The starting design was a 72-residue minibinder with three helices, set against a bacterial methylated-DNA--protein-cysteine methyltransferase.

Starting design: QENEDGFKSEEALEIAEKILDRADELAEKYGVHPMDVYSLLADVIKRLFKGELEGALEEAEEIFKKWEAEQQ

Target: MYYDSFESPLGKIHILADESGLRQLTLCLHHPVESCKQWKHSPKHLAQYKKQIIEFLKGERAKFDIPLAPDGTEFQHKVWQVLREIPYGETRSYADIAREIGNPQACRAVGMANNVNPIPLVIPCHRVIGSDGELTGYRYGLEIKQKLLTMEKNGG

In silico complex, binder last:
Amino acid sequence: MYYDSFESPLGKIHILADESGLRQLTLCLHHPVESCKQWKHSPKHLAQYKKQIIEFLKGERAKFDIPLAPDGTEFQHKVWQVLREIPYGETRSYADIAREIGNPQACRAVGMANNVNPIPLVIPCHRVIGSDGELTGYRYGLEIKQKLLTMEKNGG
Amino acid sequence: QENEDGFKSEEALEIAEKILDRADELAEKYGVHPMDVYSLLADVIKRLFKGELEGALEEAEEIFKKWEAEQQ
Repeated sequence: MYYDSFESPLGKIHILADESGLRQLTLCLHHPVESCKQWKHSPKHLAQYKKQIIEFLKGERAKFDIPLAPDGTEFQHKVWQVLREIPYGETRSYADIAREIGNPQACRAVGMANNVNPIPLVIPCHRVIGSDGELTGYRYGLEIKQKLLTMEKNGG
Repeated sequence: QENEDGFKSEEALEIAEKILDRADELAEKYGVHPMDVYSLLADVIKRLFKGELEGALEEAEEIFKKWEAEQQ
């Protein structure tokens, strides 16, 4: 496991990756990230990941070219895969995601999977909103969600 | 094997559904979207997905109590 932390327009970000890819991205606005003795601080190995995340937050990048290896259940992986297919600058409702995974009754479960997304920004959980266009809740706060959506509408 | 909603047991799913039913009740009471309340529960729900059931209901109720006090 390799990790790095760096400053960004959204505050301090912590990333965790291994040979399979990026495993976690944490927005560290309110509490320190957990550390592990086995994790190696490796800013040079993660420089490409950091570069792309910073470019995205500056509105200079619409797509990521980062291998992803999130840990999760089979259902969570289905949800996160559909999230990754939402184009930059677009949004979907929770009901849209539930239909796309083939379970239109699973809006609550989709919401839960969206909320525990281990790699925000790159897996774009912020692009999921209410059916009537309301932002709805976001793990990192509605202010950050609005900033991301506004940035994507202005950029590209 | 996980169930249709991604939980490792029916017991974990039942606890999660009970917590979300309470969240839905609070959302209706205060006129907010259910996801506004669900977003407070990320750590509890994450543990339930892992099959860690102990204390989940108590933690959720404490979260709801604090949130509801802030609505006044």

The binder's second helix lay across target Tyr94, Met112, Val116 and the loop from Thr136 to Arg139, with binder Asp43 salt-bridged to that arginine. From the first helix, binder Asp21 and Asp24 paired with target Arg108, while the N-terminal loop reached target Thr73 to Phe75. All structures and binding outcomes here were computed, and none was measured.

Each variant was compared with its parent, the best design up to that point. The first was p.Phe7Val + p.Leu41His + p.Lys46Arg. Phe7 had rested on target Met112, Leu41 had grazed target Asn115, and Lys46 had sat near the similarly charged target Arg139. Predicted affinity was about the same, and the parent stayed. Val7 and His41 made no lasting contact. Arg46 touched target Val116 and Arg139 but kept two positive charges together.

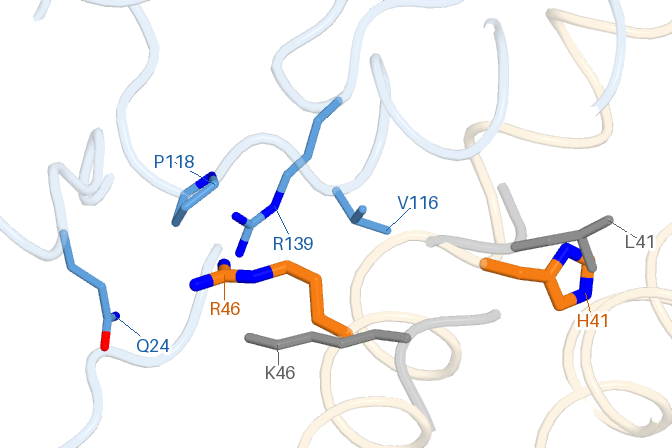
Swaps p.Lys46Arg + p.Leu41His near target Val116, Pro118 and Arg139, with old side chains gray, new ones orange and target residues blue. Here and below, any dashes link polar atoms that lie close in one sampled model; the text follows the consensus of the predictions, so the two can differ.

In p.Asp36Glu, the swap lengthened a second-helix residue that had hydrogen-bonded to the backbone of target Gly137. The variant performed much like the parent in silico and was not kept. Glu36 only brushed target Thr136 and Gly137, so losing the bond seemed tolerable in this background.

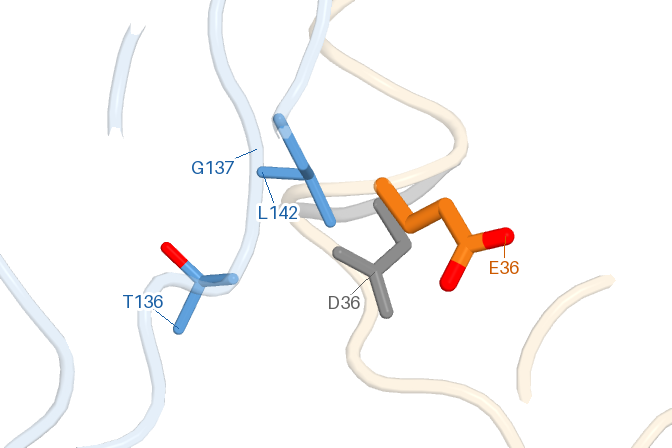
Swap p.Asp36Glu beside target Thr136, Gly137 and Leu142.

In the N-terminal loop, p.Asp5Tyr replaced a residue lying against target Ala109. This variant was predicted to bind far better and became the parent. Tyr5 kept that contact and added target Phe75, probably because an aromatic ring suited this nonpolar patch better than a carboxylate. Binder Glu17 also gained a backbone hydrogen bond with target Arg108, while binder Glu2 lost its contacts with target Glu74.

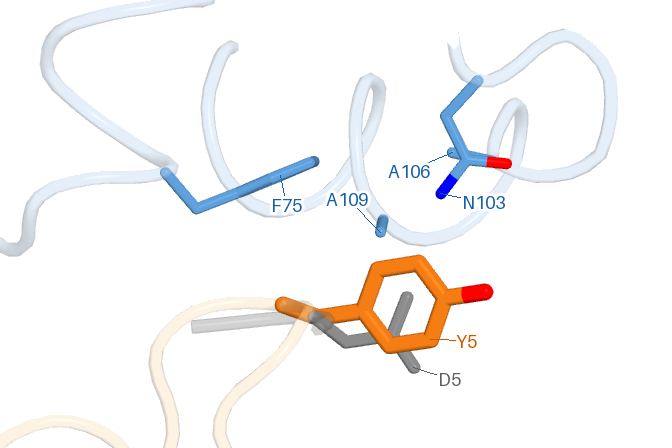
Swap p.Asp5Tyr among target Phe75, Asn103, Ala106 and Ala109.

Met35, in the second helix, had nestled against target Tyr94 and Gly111 before p.Met35His. The swap was expected to reduce affinity and was dropped. His35 retained only the Tyr94 contact, suggesting that a rigid, polar ring filled the site less well than flexible methionine.

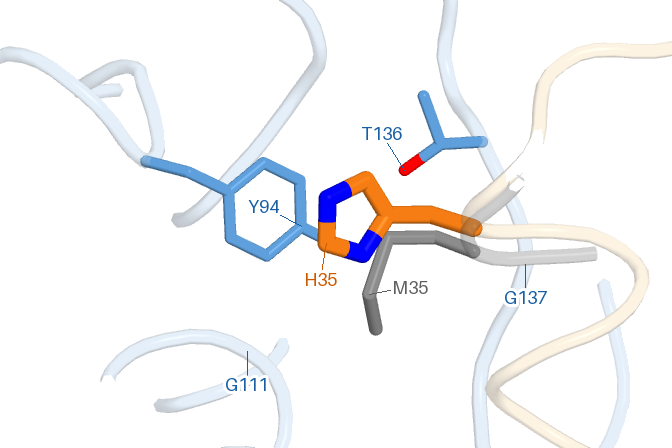
Swap p.Met35His near target Tyr94, Gly111 and Thr136.

The variant p.Ser39Gln + p.Lys46Val altered the serine lying against target Gly137 and Tyr138 and the lysine near target Arg139. The predicted loss was large, and the parent stood. The binder could no longer be placed reliably on the target. Glutamine may have crowded the target loop, though neither swap was tested alone.

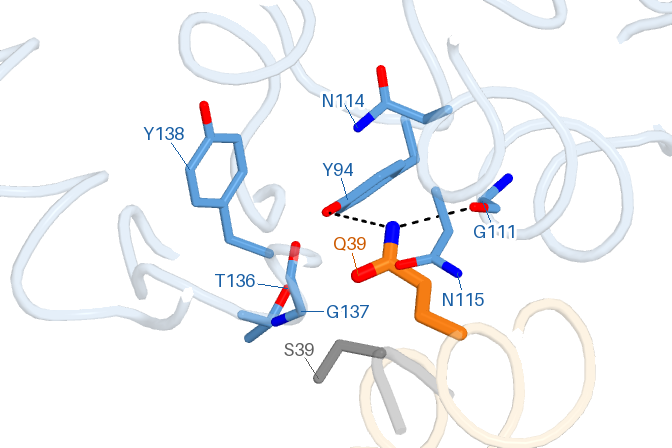
Swap p.Ser39Gln near target Asn115, Gly137 and Tyr138.

Three charges were removed in p.Glu4Asn + p.Asp21Gln + p.Lys46Gln. Glu4 had hydrogen-bonded to target Asn103, Asp21 had paired with target Arg108, and Lys46 had neighbored target Arg139. The variant underperformed in silico and was set aside. The hydrogen bond and salt bridge disappeared, and binder Tyr5 left target Phe75. Together, these losses probably outweighed relief of the repulsion and Gln46's new contact with target Val116.

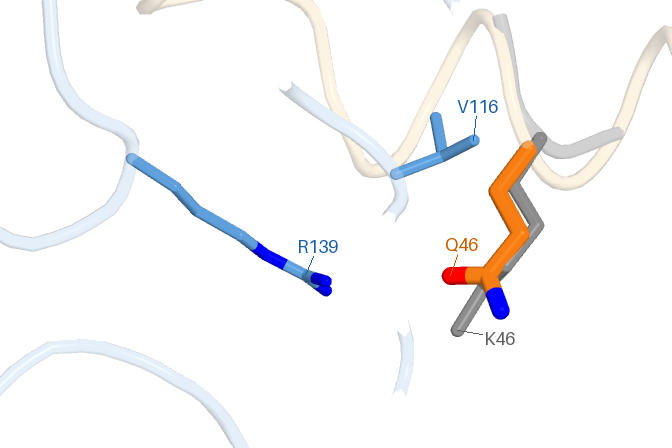
Swap p.Lys46Gln beside target Val116 and Arg139.

On the Tyr5 parent, p.Asp36Glu again replaced the aspartate bonded to the backbone of target Gly137. Predicted affinity was lower, so Asp36 stayed. Glu36 once more only skimmed the target loop. Its extra methylene probably misplaced the carboxylate, at a cost that appeared to depend on the rest of the binder.

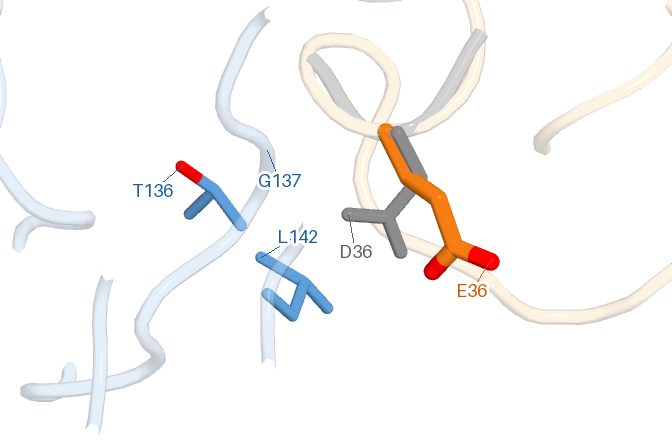
Swap p.Asp36Glu with target Thr136, Gly137 and Leu142.

With p.Glu4Gln + p.Tyr38Asp, the swaps fell on the partner of target Asn103 and on a tyrosine that had leaned on target Arg108 and made a backbone hydrogen bond with target Asn115. The variant was predicted to bind worse and was discarded. Both new residues made only glancing contact, and binder Tyr5 lost target Phe75. Either the missing ring or the disturbed N-terminal loop could have been responsible.

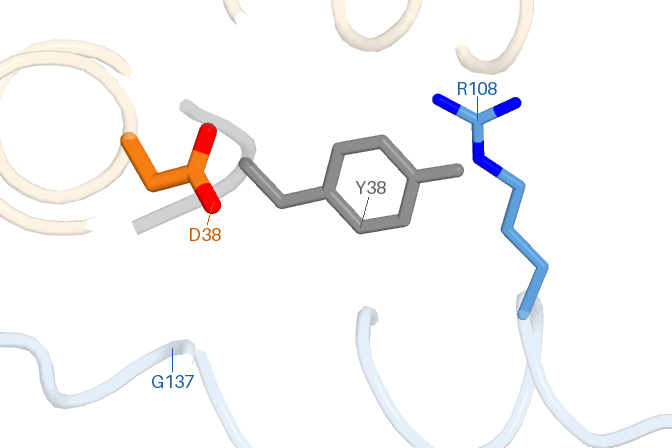
Swap p.Tyr38Asp near target Arg108 and Gly137.

The single swap p.Ser39Asp put a charge where serine had met target Gly137 and Tyr138. Predicted affinity was far lower, and the parent was retained. Asp39 kept both contacts and even hydrogen-bonded to the backbone of target Tyr138, so its contacts did not explain the result. Burying a larger, charged group may have been costly.

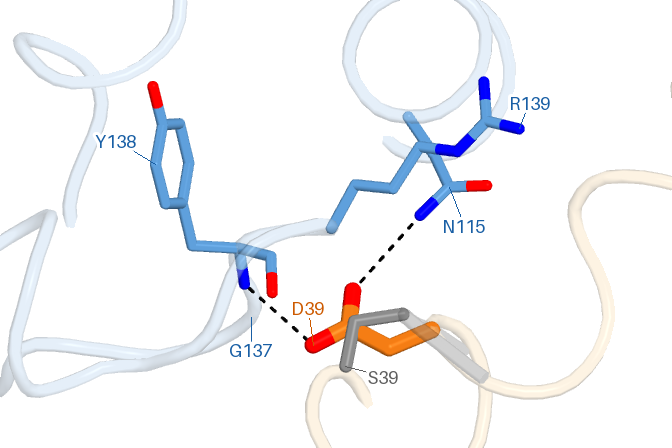
Swap p.Ser39Asp beside target Gly137, Tyr138 and Arg139.

At the same spot against the target loop, p.Ser39Tyr introduced an aromatic ring. The variant underperformed by a wide margin in silico and was dropped. No dependable binding arrangement emerged. Taken with glutamine and aspartate, this suggested that the site had little room for anything larger than serine.

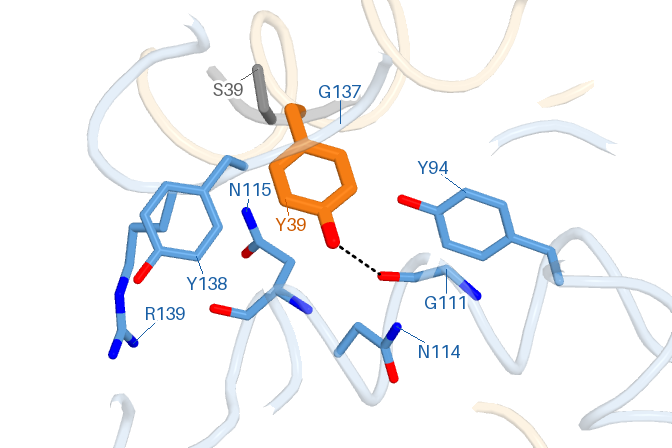
Swap p.Ser39Tyr among target Tyr94, Asn115, Gly137 and Tyr138.

Next came p.Glu4Leu + p.Gly6Leu + p.Met35Tyr. Glu4 had bonded to target Asn103, Gly6 had grazed target Thr73, and Met35 had contacted target Tyr94 and Gly111. The combination was expected to reduce affinity sharply and was not kept. The binder's placement became uncertain. A bulky ring at position 35 or a less flexible N-terminal loop might have contributed, but the effects could not be separated.

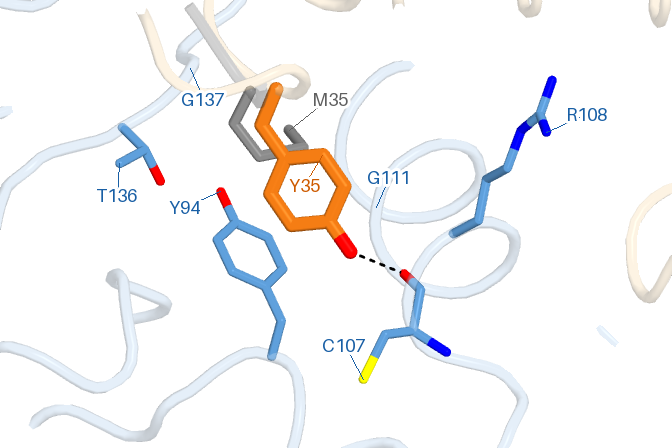
Swap p.Met35Tyr near target Tyr94, Arg108 and Gly111.

The pair p.Phe49Tyr + p.Gly51Asn changed a second-helix ring resting on target Gln76 and Val116 and a loop residue with no stable target contact. It brought a predicted gain and became the parent. Tyr49 touched the same residues and Asn51 stayed off the target, leaving no clear explanation in their contacts.

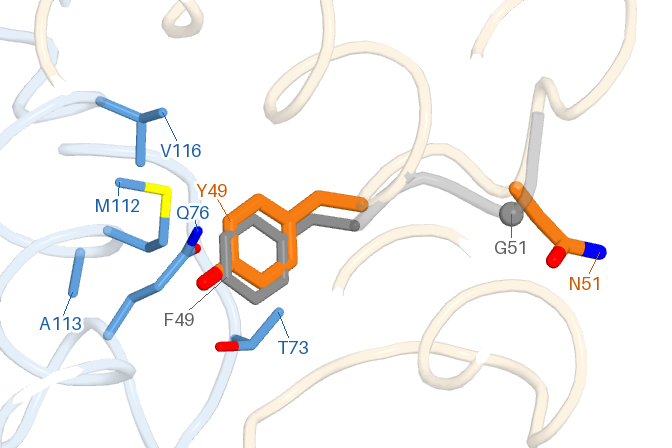
Swaps p.Phe49Tyr + p.Gly51Asn with target Thr73, Gln76 and Val116.

In p.Leu20Ala + p.Glu28Lys + p.Lys65Ala, only Leu20 had been at the interface, reaching from the first helix to target Arg108 and Met112. The variant outperformed the parent in silico and replaced it. Ala20 touched only Arg108, and Lys28 and Ala65 made no lasting contact. This variant alone could not show which swap mattered.

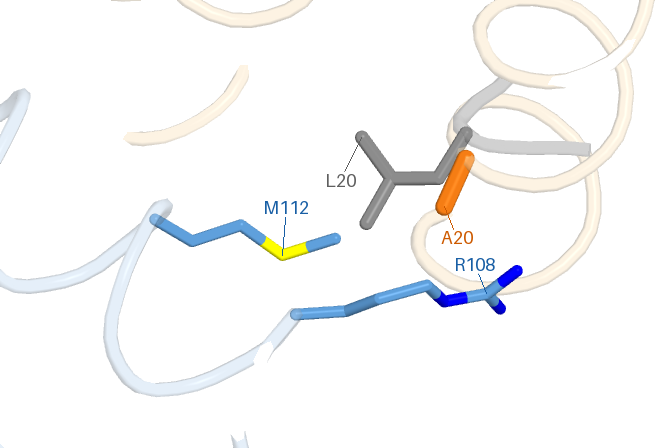
Swap p.Leu20Ala beside target Arg108 and Met112.

The reversal p.Ala20Leu changed only the alanine against target Arg108. It was predicted to bind worse, so Ala20 stayed. Leu20 regained target Met112, and binder Ala42 regained target Asn115. Alanine was therefore favored despite touching less of the target, perhaps because leucine crowded the packing around target Arg108.

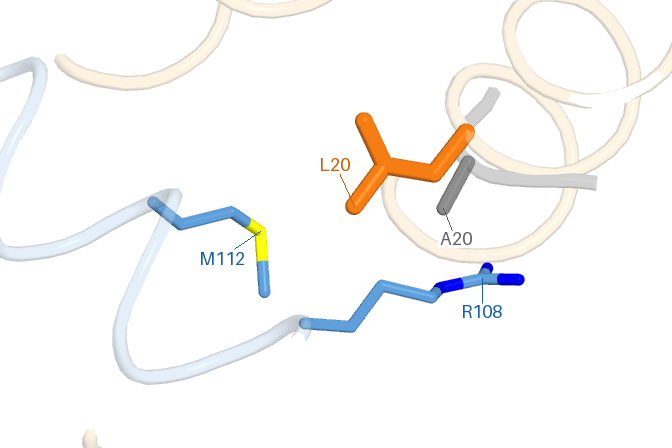
Swap p.Ala20Leu beside target Arg108 and Met112.

Along the second helix, p.Ile45Tyr + p.Lys46Glu replaced an isoleucine on target Met112 and Val116 and a lysine that by then touched target Val116, still near target Arg139. Predicted affinity was higher, and the variant became the parent. Tyr45 lay on target Met112, which binder Tyr38 now reached too. Glu46 kept the Val116 contact and formed a salt bridge with Arg139. Turning repulsion into attraction plausibly helped, although Tyr45 may also have contributed.

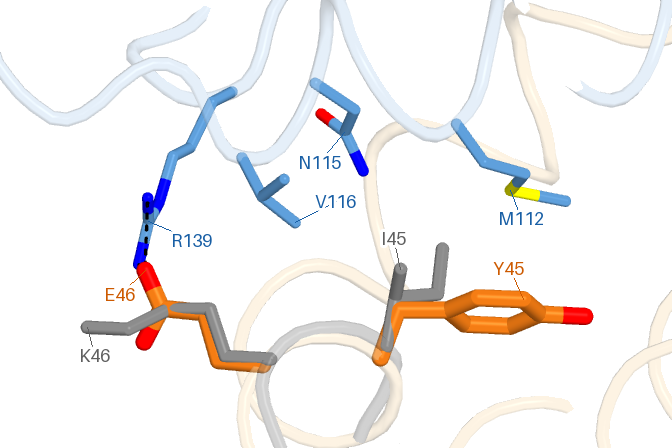
Swaps p.Ile45Tyr + p.Lys46Glu near target Met112, Val116 and Arg139.

The variant p.Glu2Asp + p.Met35Val + p.Glu46Lys altered three contact points. Glu2 had hydrogen-bonded to the backbone of target Glu74 and Phe75, Met35 had sat on target Tyr94 and Gly111, and Glu46 had paired with target Arg139. A large predicted loss left the parent in place. Asp2 lost its hold, Val35 traded target Gly111 for Thr136 and Gly137, and Lys46 restored the like-charge pairing. Any of these could have added to the loss.

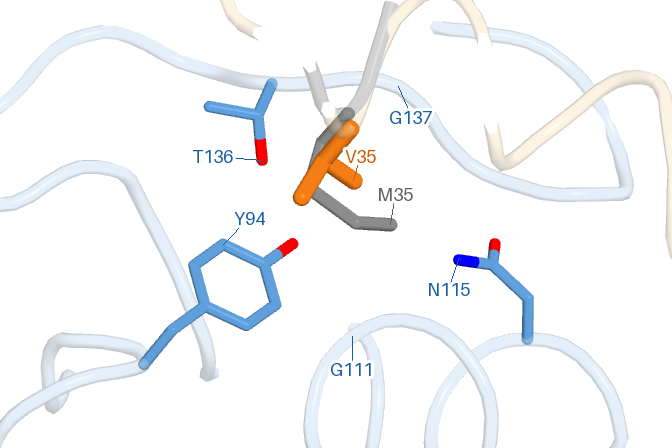
Swap p.Met35Val among target Tyr94, Gly111, Thr136 and Gly137.

The best design overall carried p.Asp5Tyr + p.Leu20Ala + p.Glu28Lys + p.Ile45Tyr + p.Lys46Glu + p.Phe49Tyr + p.Gly51Asn + p.Lys65Ala. It was predicted to bind far better than the start, with a confidently modelled interface.

Final design: QENEYGFKSEEALEIAEKIADRADELAKKYGVHPMDVYSLLADVYERLYKNELEGALEEAEEIFAKWEAEQQ

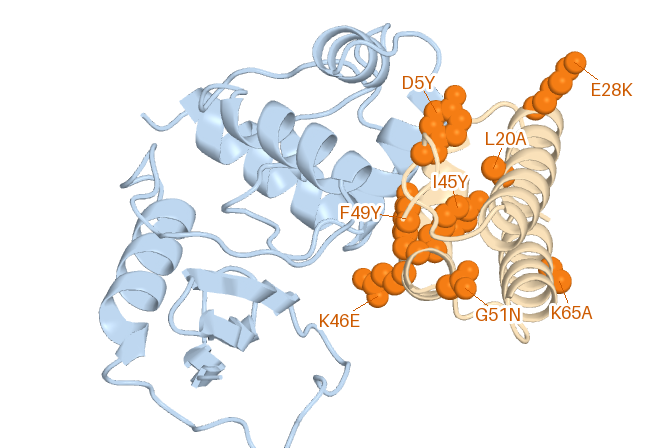
The whole final complex, with the target pale blue, the binder pale orange and side chains that differ from the start as orange spheres.

Against this target, the predictions favored acidic binder residues facing two arginines: Asp21 and Asp24 at target Arg108, and Asp43 and Glu46 at target Arg139. They also favored aromatic cover for nonpolar patches, most clearly binder Tyr5 over target Phe75, Ala106 and Ala109. Binder Tyr38, Tyr45 and Tyr49 covered the surface around target Met112 and Val116, though none was tested singly.

Elsewhere on the binder, the predictions favored fit over bulk: a small Ala20, a flexible Met35 against target Tyr94 and Gly111, a short Asp36 bonded to target Gly137, and above all a small, neutral Ser39. The changes to avoid were enlarging or charging position 39, putting a ring or probably a branched residue at 35, and combining swaps that stripped the polar contacts of binder Glu2, Glu4 or Asp21.